Designing a nanobody against a DUF7344 protein from Halostagnicola

How does a binder grip a surface where oily and charged side chains sit side by side? This site, on a DUF7344 domain-containing protein from Halostagnicola, is mostly helical and mixes the two closely. A partner must cover nonpolar groups without stranding a charge away from water.

The target sequence: MSNDAVDPKVIDAVFDVLCKRDRRYALYFLLEHDRVSIQDLGNVVTGWVKADSSEIGHKDDRDTMVTAFRHRHVPLLIESSLVDYDEATESLSLSPCSDDARSLIERACAEETGA

The starting design, a nanobody of 126 residues: QVQLQESGGGLVQAGGSLRLSCAASGGLSGLRIIAWFRQAPGKAREFAAGIFLRIRFTDYEDSVKGRFTISRDNAKNTMYLQMNSLKPEDTAVYYCAAVGPDGDPTLDNPEDYDYWGKGTQVTVSS

The two are predicted to dock like this:
């Protein structure tokens, strides 16, 4: 029984992020890799999405994903304080977020990967 | 609610510069995104430049990157677009647009934008 409730805005932000598979996959990759470019995140997530559907990812698929990350997903990740963004290199790392936020991401990963 | 008013358009020679302004009545503080779209004759309205206001995340359409710079003055509740090295292809009506605080918006999707100005004409002659 915890007496320290998580800030409702933090919980809302985490669930807004986690409600989209592409953002979940980006966060899962960032759990294991420090300082990843938007381009590399887009490529990795495209690869995982295409593998799930038994399809081969083409250049247009990767370009579309990178644009979605730049224009939609990355801004939300930064706004939620889950990632730190370096403008000069256009790269991301996980922020030092609360243990509760990290635990939610890790639990989502375990559930989605069947652990 | 928020009303957006563009100014600073006009006629300029290729290679020249213009600075567009977008004044936001009601202020910038309730907005999540403010951006410039442009519409050339006979074409769809297309994203040019935009900023997520809370985190200072900016992006640009590829053809204007390096030539256009978006900025803001919070005290005046005004966004600016500095346009340098202008080309005839930049000729368009330029619209200021903004997104309120809610939702899951995409920077370059005009359907996500809640507020629109009336536009200002930019004409770049050869």

Numbering is sequential along each chain and follows no antibody scheme. Every structure and every effect on binding described here is computed by a model, and none is measured.

At the start, Phe52, Ile55 and Phe57 of the binder's CDR2 loop cover a target patch made of Val74, Pro75, Ile78 and Tyr85. Around it, binder Arg32 pairs with target Glu79, binder Asp59 with target Arg70, and binder Asp104 with target Arg23 and Arg72. Part of CDR3 lies along target His71. Each mutant carries two swaps and is compared with the running best, initially this design.

Mutant 1. With Arg32Lys in CDR1 and Arg54Lys in CDR2, predicted affinity is lower. Lys32 keeps the salt bridge to target Glu79, while Lys54 loses arginine's glancing contact with that residue. Elsewhere, binder Lys65 pairs with target Glu90, and binder Thr106 leaves target Arg72. Both charges are conserved, so arginine's reach or its broad hydrogen-bonding head may matter. Neither swap is kept.

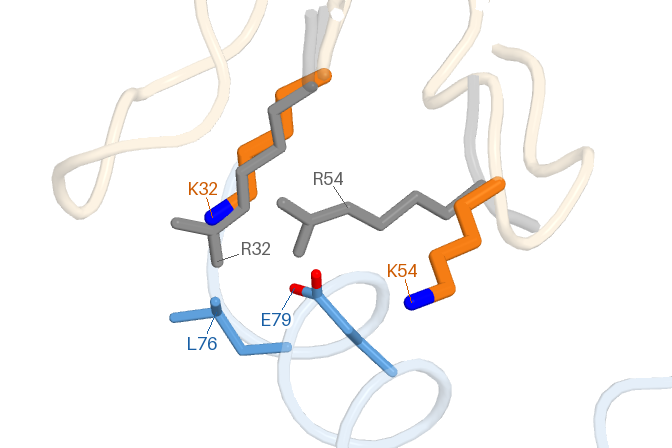
Arg32Lys and Arg54Lys near target Leu76 and Glu79, with old side chains in gray, new ones in orange and target residues in blue. The close-ups each come from a single predicted structure, whose polar contacts are dashed; a bond that most other predictions lack is treated as absent in the text.

Mutant 2. Asp59Asn in CDR2 and Asp108Gln in CDR3 give a poorer predicted binder. Asn59 trades the salt bridge to target Arg70 and the hydrogen bond to target His71 for a hydrogen bond to the Arg70 backbone. Gln108 still touches His71 but no longer hydrogen-bonds to it. Neutral amides seem to suit this basic stretch less well than carboxylates, even though binder Phe57 gains contact with target Ile38.

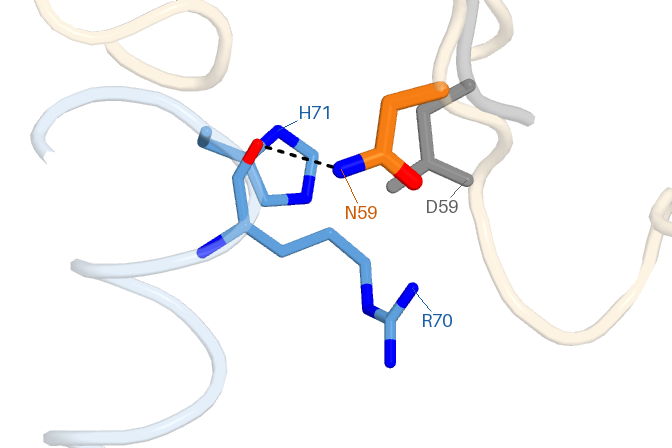
Asp59Asn beside target Arg70 and His71.

Mutant 3. Ile55Trp and Phe57Leu, both in CDR2, score far below the running best in the model. Trp55 touches target Pro75, Ile78 and Glu79, as isoleucine does. Leu57 keeps target Pro75 and Tyr85 but lets go of Arg70, Val74 and Ile78. Polar contacts also shift: binder Arg56 pairs with target Glu87, and binder Asp104 loses target Arg23. Leucine probably leaves the patch underfilled, though the bulky tryptophan may contribute.

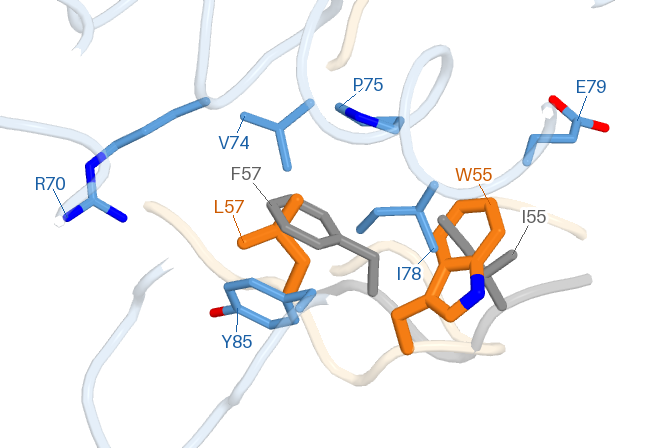
Phe57Leu and Ile55Trp against target Arg70, Val74, Pro75, Ile78, Glu79 and Tyr85.

Mutant 4. Carrying Ile55Arg and Phe57Asn, the nanobody is far less likely to bind, by the model. It cannot be placed reliably on the target, so there are no new contacts to read. Both original side chains cover target Pro75 and Ile78. Polar replacements would have to shed water there with little in return, a plausible cause of the drop.

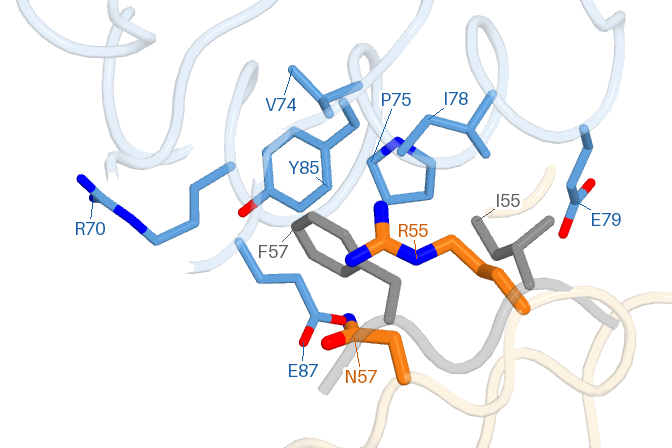
Ile55Arg and Phe57Asn with target Arg70, Val74, Pro75, Ile78, Glu79, Tyr85 and Glu87.

Mutant 5. Ile55Asn with the CDR3 swap Thr106Leu underperforms badly in silico, and the docking becomes uncertain. Asparagine puts an amide where isoleucine meets target Pro75 and Ile78. Leucine adds oily bulk where threonine lies against target His71 and Arg72. Either mismatch could be responsible.

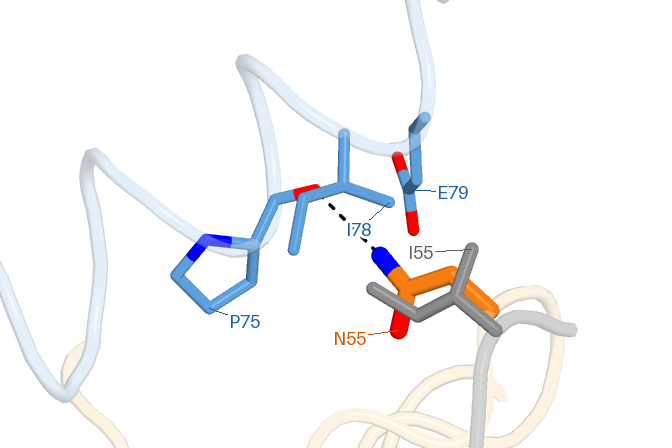
Ile55Asn near target Pro75, Ile78 and Glu79.

Mutant 6. Phe57Tyr and Thr58Ile in CDR2 leave predicted affinity about the same. Tyr57 keeps all of phenylalanine's contacts and adds a hydrogen bond to the backbone of target Arg70. Ile58 loses threonine's faint touch on target Glu87. The swaps may offset each other, or both may matter little. The starting design remains the running best.

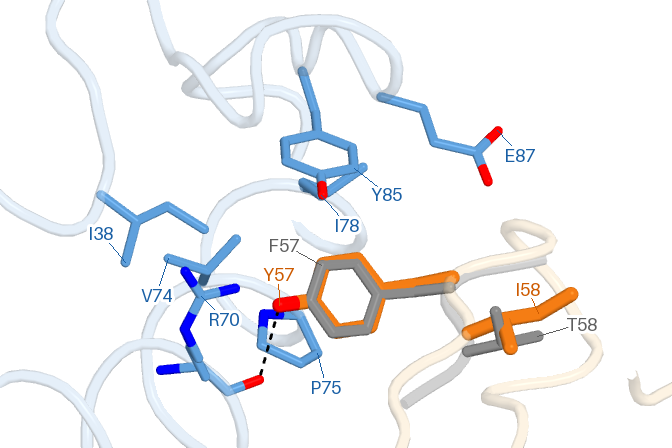
Phe57Tyr and Thr58Ile with target Ile38, Arg70, Val74, Pro75, Ile78, Tyr85 and Glu87.

Mutant 7. When Ile55Asn is paired with Asp104Gly in CDR3, predicted affinity is much lower. The model finds no dependable arrangement for the complex. Glycine removes the carboxylate that bridges target Arg23 and Arg72, while asparagine again replaces nonpolar cover over target Pro75 and Ile78. Two different kinds of contact are at stake, and their costs cannot be separated.

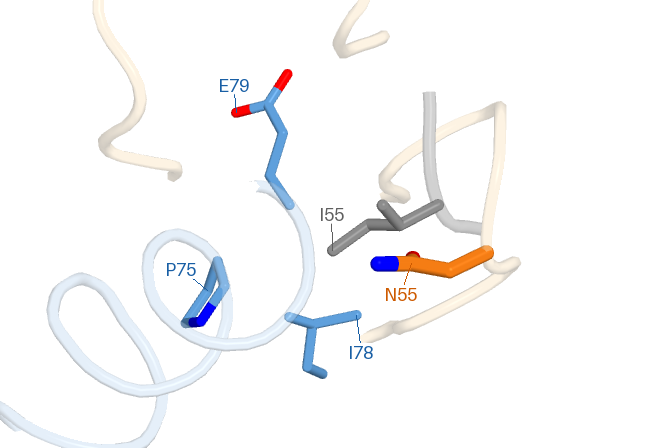
Ile55Asn and the neighboring target residues Pro75, Ile78 and Glu79.

Mutant 8. Thr58Gln in CDR2 with Leu107Phe in CDR3 scores below the running best in the model. Gln58 loses the light contact with target Glu87. Phe107 rests against target His71 and keeps the backbone-to-backbone hydrogen bond with it, just as leucine does. The ring brings no new partner, and the contacts do not clearly explain the decline.

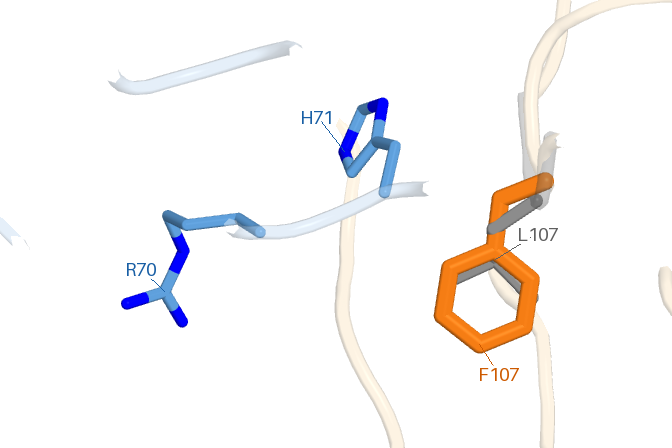
Leu107Phe next to target Arg70 and His71.

Mutant 9. The CDR2 pair Ile55Leu and Asp59Gly makes a much poorer predicted binder, with no trustworthy bound structure. Leucine keeps isoleucine's size and oiliness but branches differently, which could alter the fit on target Pro75 and Ile78. Glycine removes the side chain that engages target Arg70 and His71. That is the larger chemical change, so this result need not mean leucine is unsuitable.

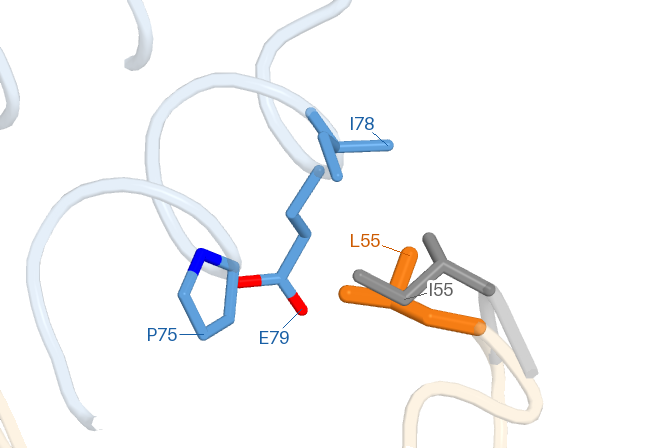
Ile55Leu beside target Pro75, Ile78 and Glu79.

Mutant 10. Phe52Ile in CDR2 and Pro105Asp in CDR3 make binding far less likely, by the model, which cannot settle on a placement. Isoleucine lacks the flat ring that phenylalanine lays on target Pro75, and aromatic faces often pair well with proline. Binder Pro105 only grazes target His71 and Arg72, but aspartate could change the loop's shape and adds a charge next to binder Asp104.

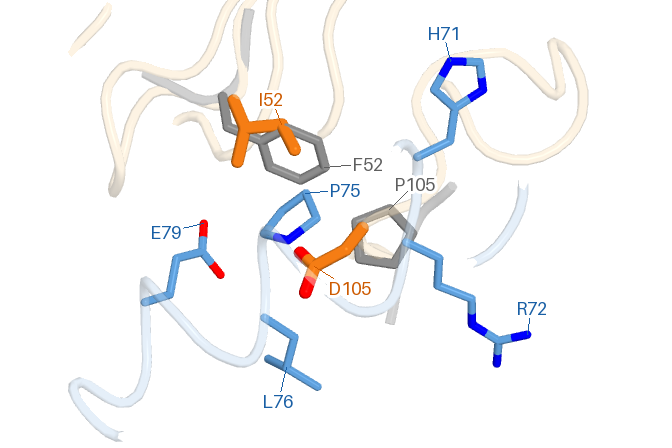
Phe52Ile and Pro105Asp, laid onto the earlier design's pose, with target His71, Arg72, Pro75, Leu76 and Glu79.

Mutant 11. Phe52Ile, this time with Asp108Leu, scores far below the running best in silico. Again the bound position is unclear. The ring over target Pro75 is gone, and leucine cannot make aspartate's hydrogen bond to target His71. Two large drops sharing Phe52Ile cast suspicion on it, though neither tests it alone.

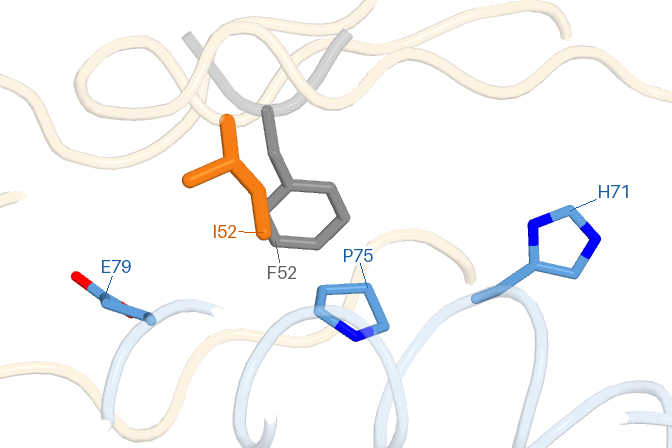
Phe52Ile near target His71, Pro75 and Glu79.

Mutant 12. With Pro101Gly and Thr106Ser, both in CDR3, predicted affinity is higher. Position 101 makes no lasting target contact before or after. Ser106, a methyl group smaller than threonine, gives up target His71 and keeps Arg72. That arginine gains close contact and a backbone hydrogen bond with binder Asp104, plus a salt bridge with binder Asp112. A freer, less crowded loop may settle better around it, although either swap could drive this. Both are carried forward in the new running best.

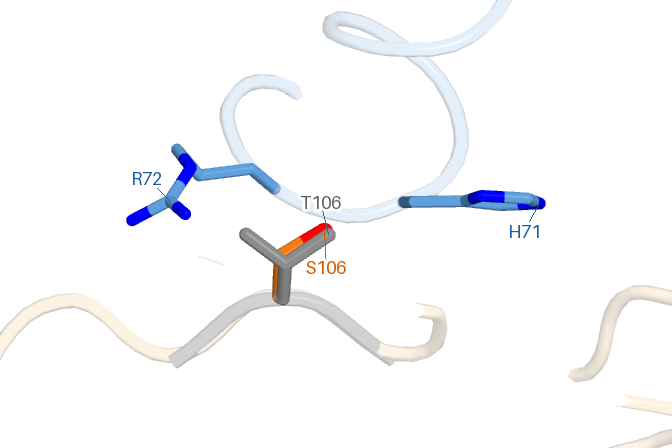
Thr106Ser beside target His71 and Arg72.

Mutant 13. Arg32Tyr and the CDR3 swap Asp112Glu underperform the new running best in silico. Tyr32 lies against target Glu79 and hydrogen-bonds to it, while binder Arg54 takes over the salt bridge. Glu112 still pairs with target Arg72, but binder Asp104 loses its bridge to that arginine. The cost may lie in replacing Arg32, or in the longer glutamate disturbing the arrangement around Arg72.

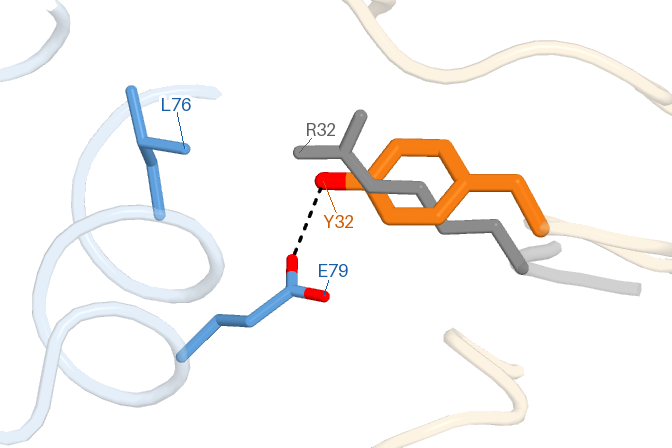
Arg32Tyr near target Leu76 and Glu79.

Mutant 14. Combining Arg32Tyr with Asp59Pro yields a far poorer predicted binder, which the model cannot dock with confidence. Tyrosine removes a charge facing target Glu79. Proline removes the carboxylate that lies by target Arg70 and hydrogen-bonds to His71, and it constrains the backbone too. Since Arg32Tyr still docks in mutant 13, proline is the likelier source of the extra damage.

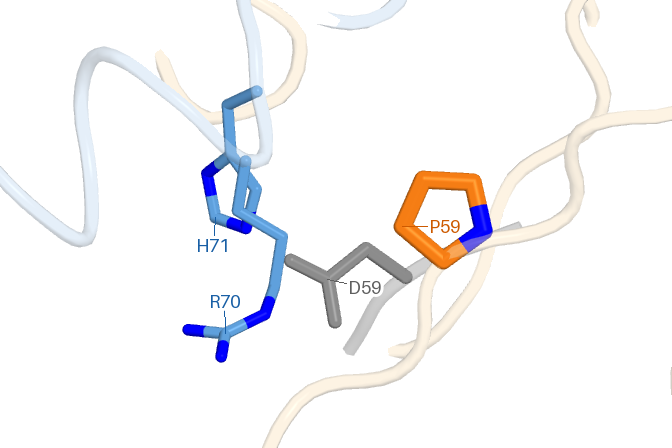
Asp59Pro next to target Arg70 and His71.

Mutant 15. For Phe52Tyr with Asp108Tyr, predicted affinity is much lower, and no credible complex emerges. Tyr52 retains a ring for target Pro75 but adds a hydroxyl that may lack room or a partner. Tyr108 puts a large ring where a small acid hydrogen-bonds to target His71. Both positions may have tight requirements, and this pair cannot tell them apart.

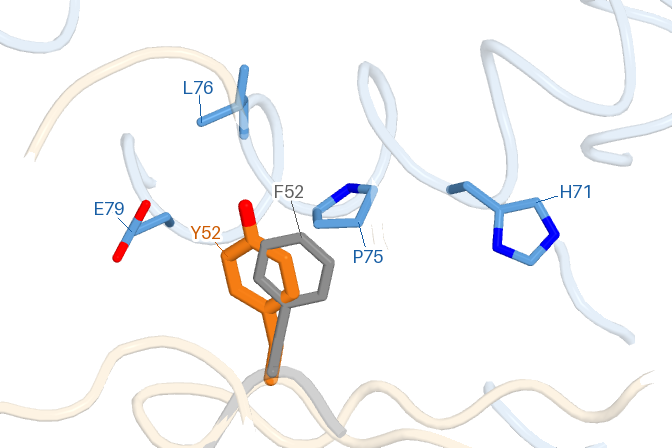
Phe52Tyr with target His71, Pro75, Leu76 and Glu79.

Mutant 16. Ser29Asp in CDR1 with Phe57Tyr outperforms the running best in silico. Position 29 has no stable target contact as either residue. Tyr57 again keeps the ring's contacts and hydrogen-bonds to the backbone of target Arg70, and binder Phe52 now also reaches target Glu79. The added bond is a tempting explanation, but it comes with no net gain in mutant 6, so Asp29 or the altered CDR3 may contribute. Both swaps join the running best.

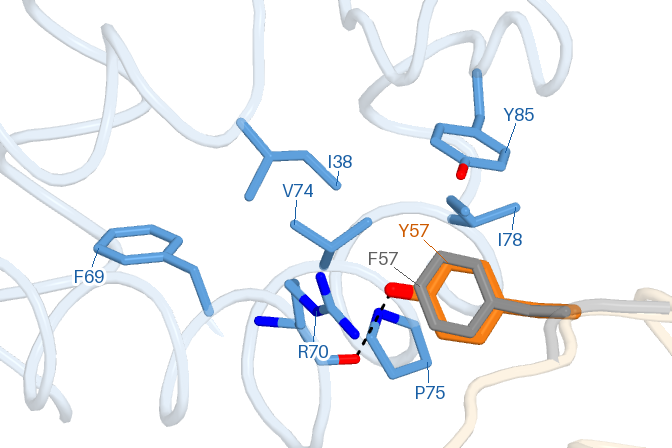
Phe57Tyr among target Ile38, Phe69, Arg70, Val74, Pro75, Ile78 and Tyr85.

Mutant 17. Pro105Ile and Asn109Asp in CDR3 score about level with the running best in the model. Like proline, Ile105 only brushes target His71, Arg72 and Leu76. Position 109 holds no steady contact in either form. Both seem peripheral to the interface, and neither swap is kept.

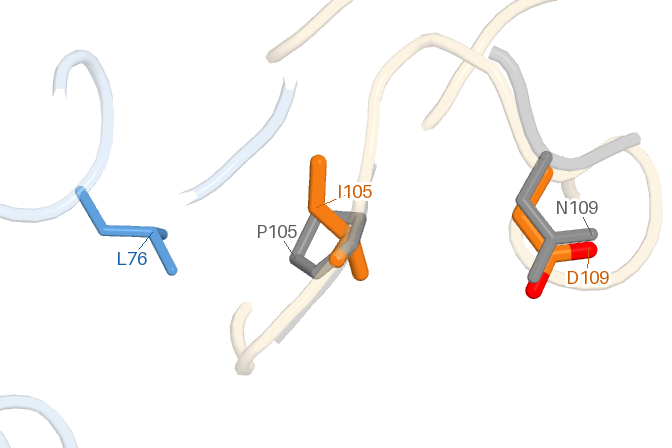
Pro105Ile and Asn109Asp with target Leu76.

Mutant 18. With Arg56Ser in CDR2 and Pro105Ile, predicted affinity is essentially unchanged. Neither residue at position 56 engages the target consistently, and Ile105 again skims target His71, Arg72 and Leu76. Proline therefore seems dispensable at 105, which suggests that mutant 10 suffers from Phe52Ile or from aspartate in particular. The running best stays as it is.

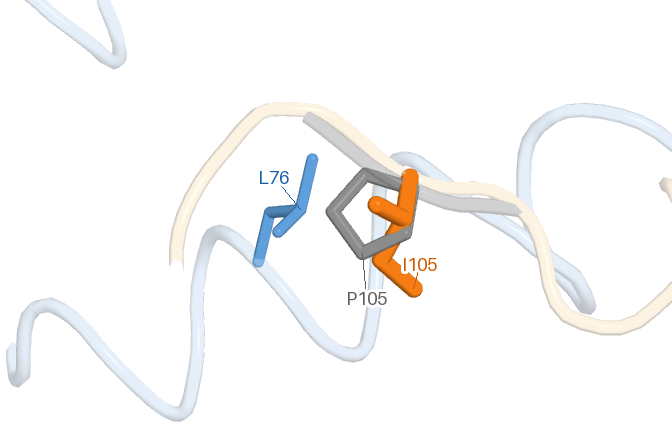
Pro105Ile near target Leu76.

The overall best is mutant 16, which carries Ser29Asp, Phe57Tyr, Pro101Gly and Thr106Ser. It is a far better predicted binder than the start, with a confidently modelled interface.

Its sequence: QVQLQESGGGLVQAGGSLRLSCAASGGLDGLRIIAWFRQAPGKAREFAAGIFLRIRYTDYEDSVKGRFTISRDNAKNTMYLQMNSLKPEDTAVYYCAAVGGDGDPSLDNPEDYDYWGKGTQVTVSS

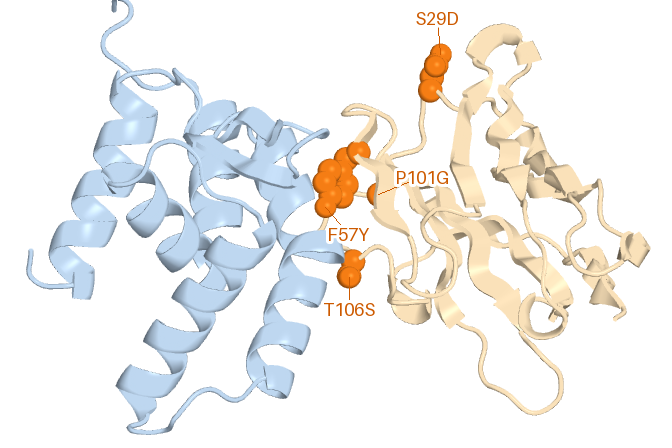
The whole final complex, with the target in pale blue, the binder in pale orange and the side chains that differ from the start as orange spheres.

What does this target want? Because swaps come in pairs, the lessons for single positions are inferences. At the center, the predictions favor nonpolar cover for target Pro75 and its neighbors: phenylalanine at binder position 52, isoleucine at 55 and an aromatic ring at 57, where tyrosine also reaches the target's Arg70 backbone.

Around that center, they favor matched charges: binder Arg32 for target Glu79, binder Asp59 for target Arg70 and His71, and binder Asp104 for target Arg23 and Arg72. In the final model the framework helps, with binder Phe47 against target His71, binder Asp62 paired with target Arg70, and binder Lys65 paired with target Glu90, though close to the like charge of Arg70. In CDR3, the favored combination is a flexible Gly101, a small Ser106 against target Arg72, and Leu107 and Asp108 along target His71. Binder positions 56, 105 and 109 appear to allow some variation.

The predictions argue against polar side chains at binder position 55, against losing the ring at 57, and against replacing Phe52 or Arg32, even with close relatives. They also disfavor removing the acids at 59, 104 and 108, or adding bulk at 106 to 108.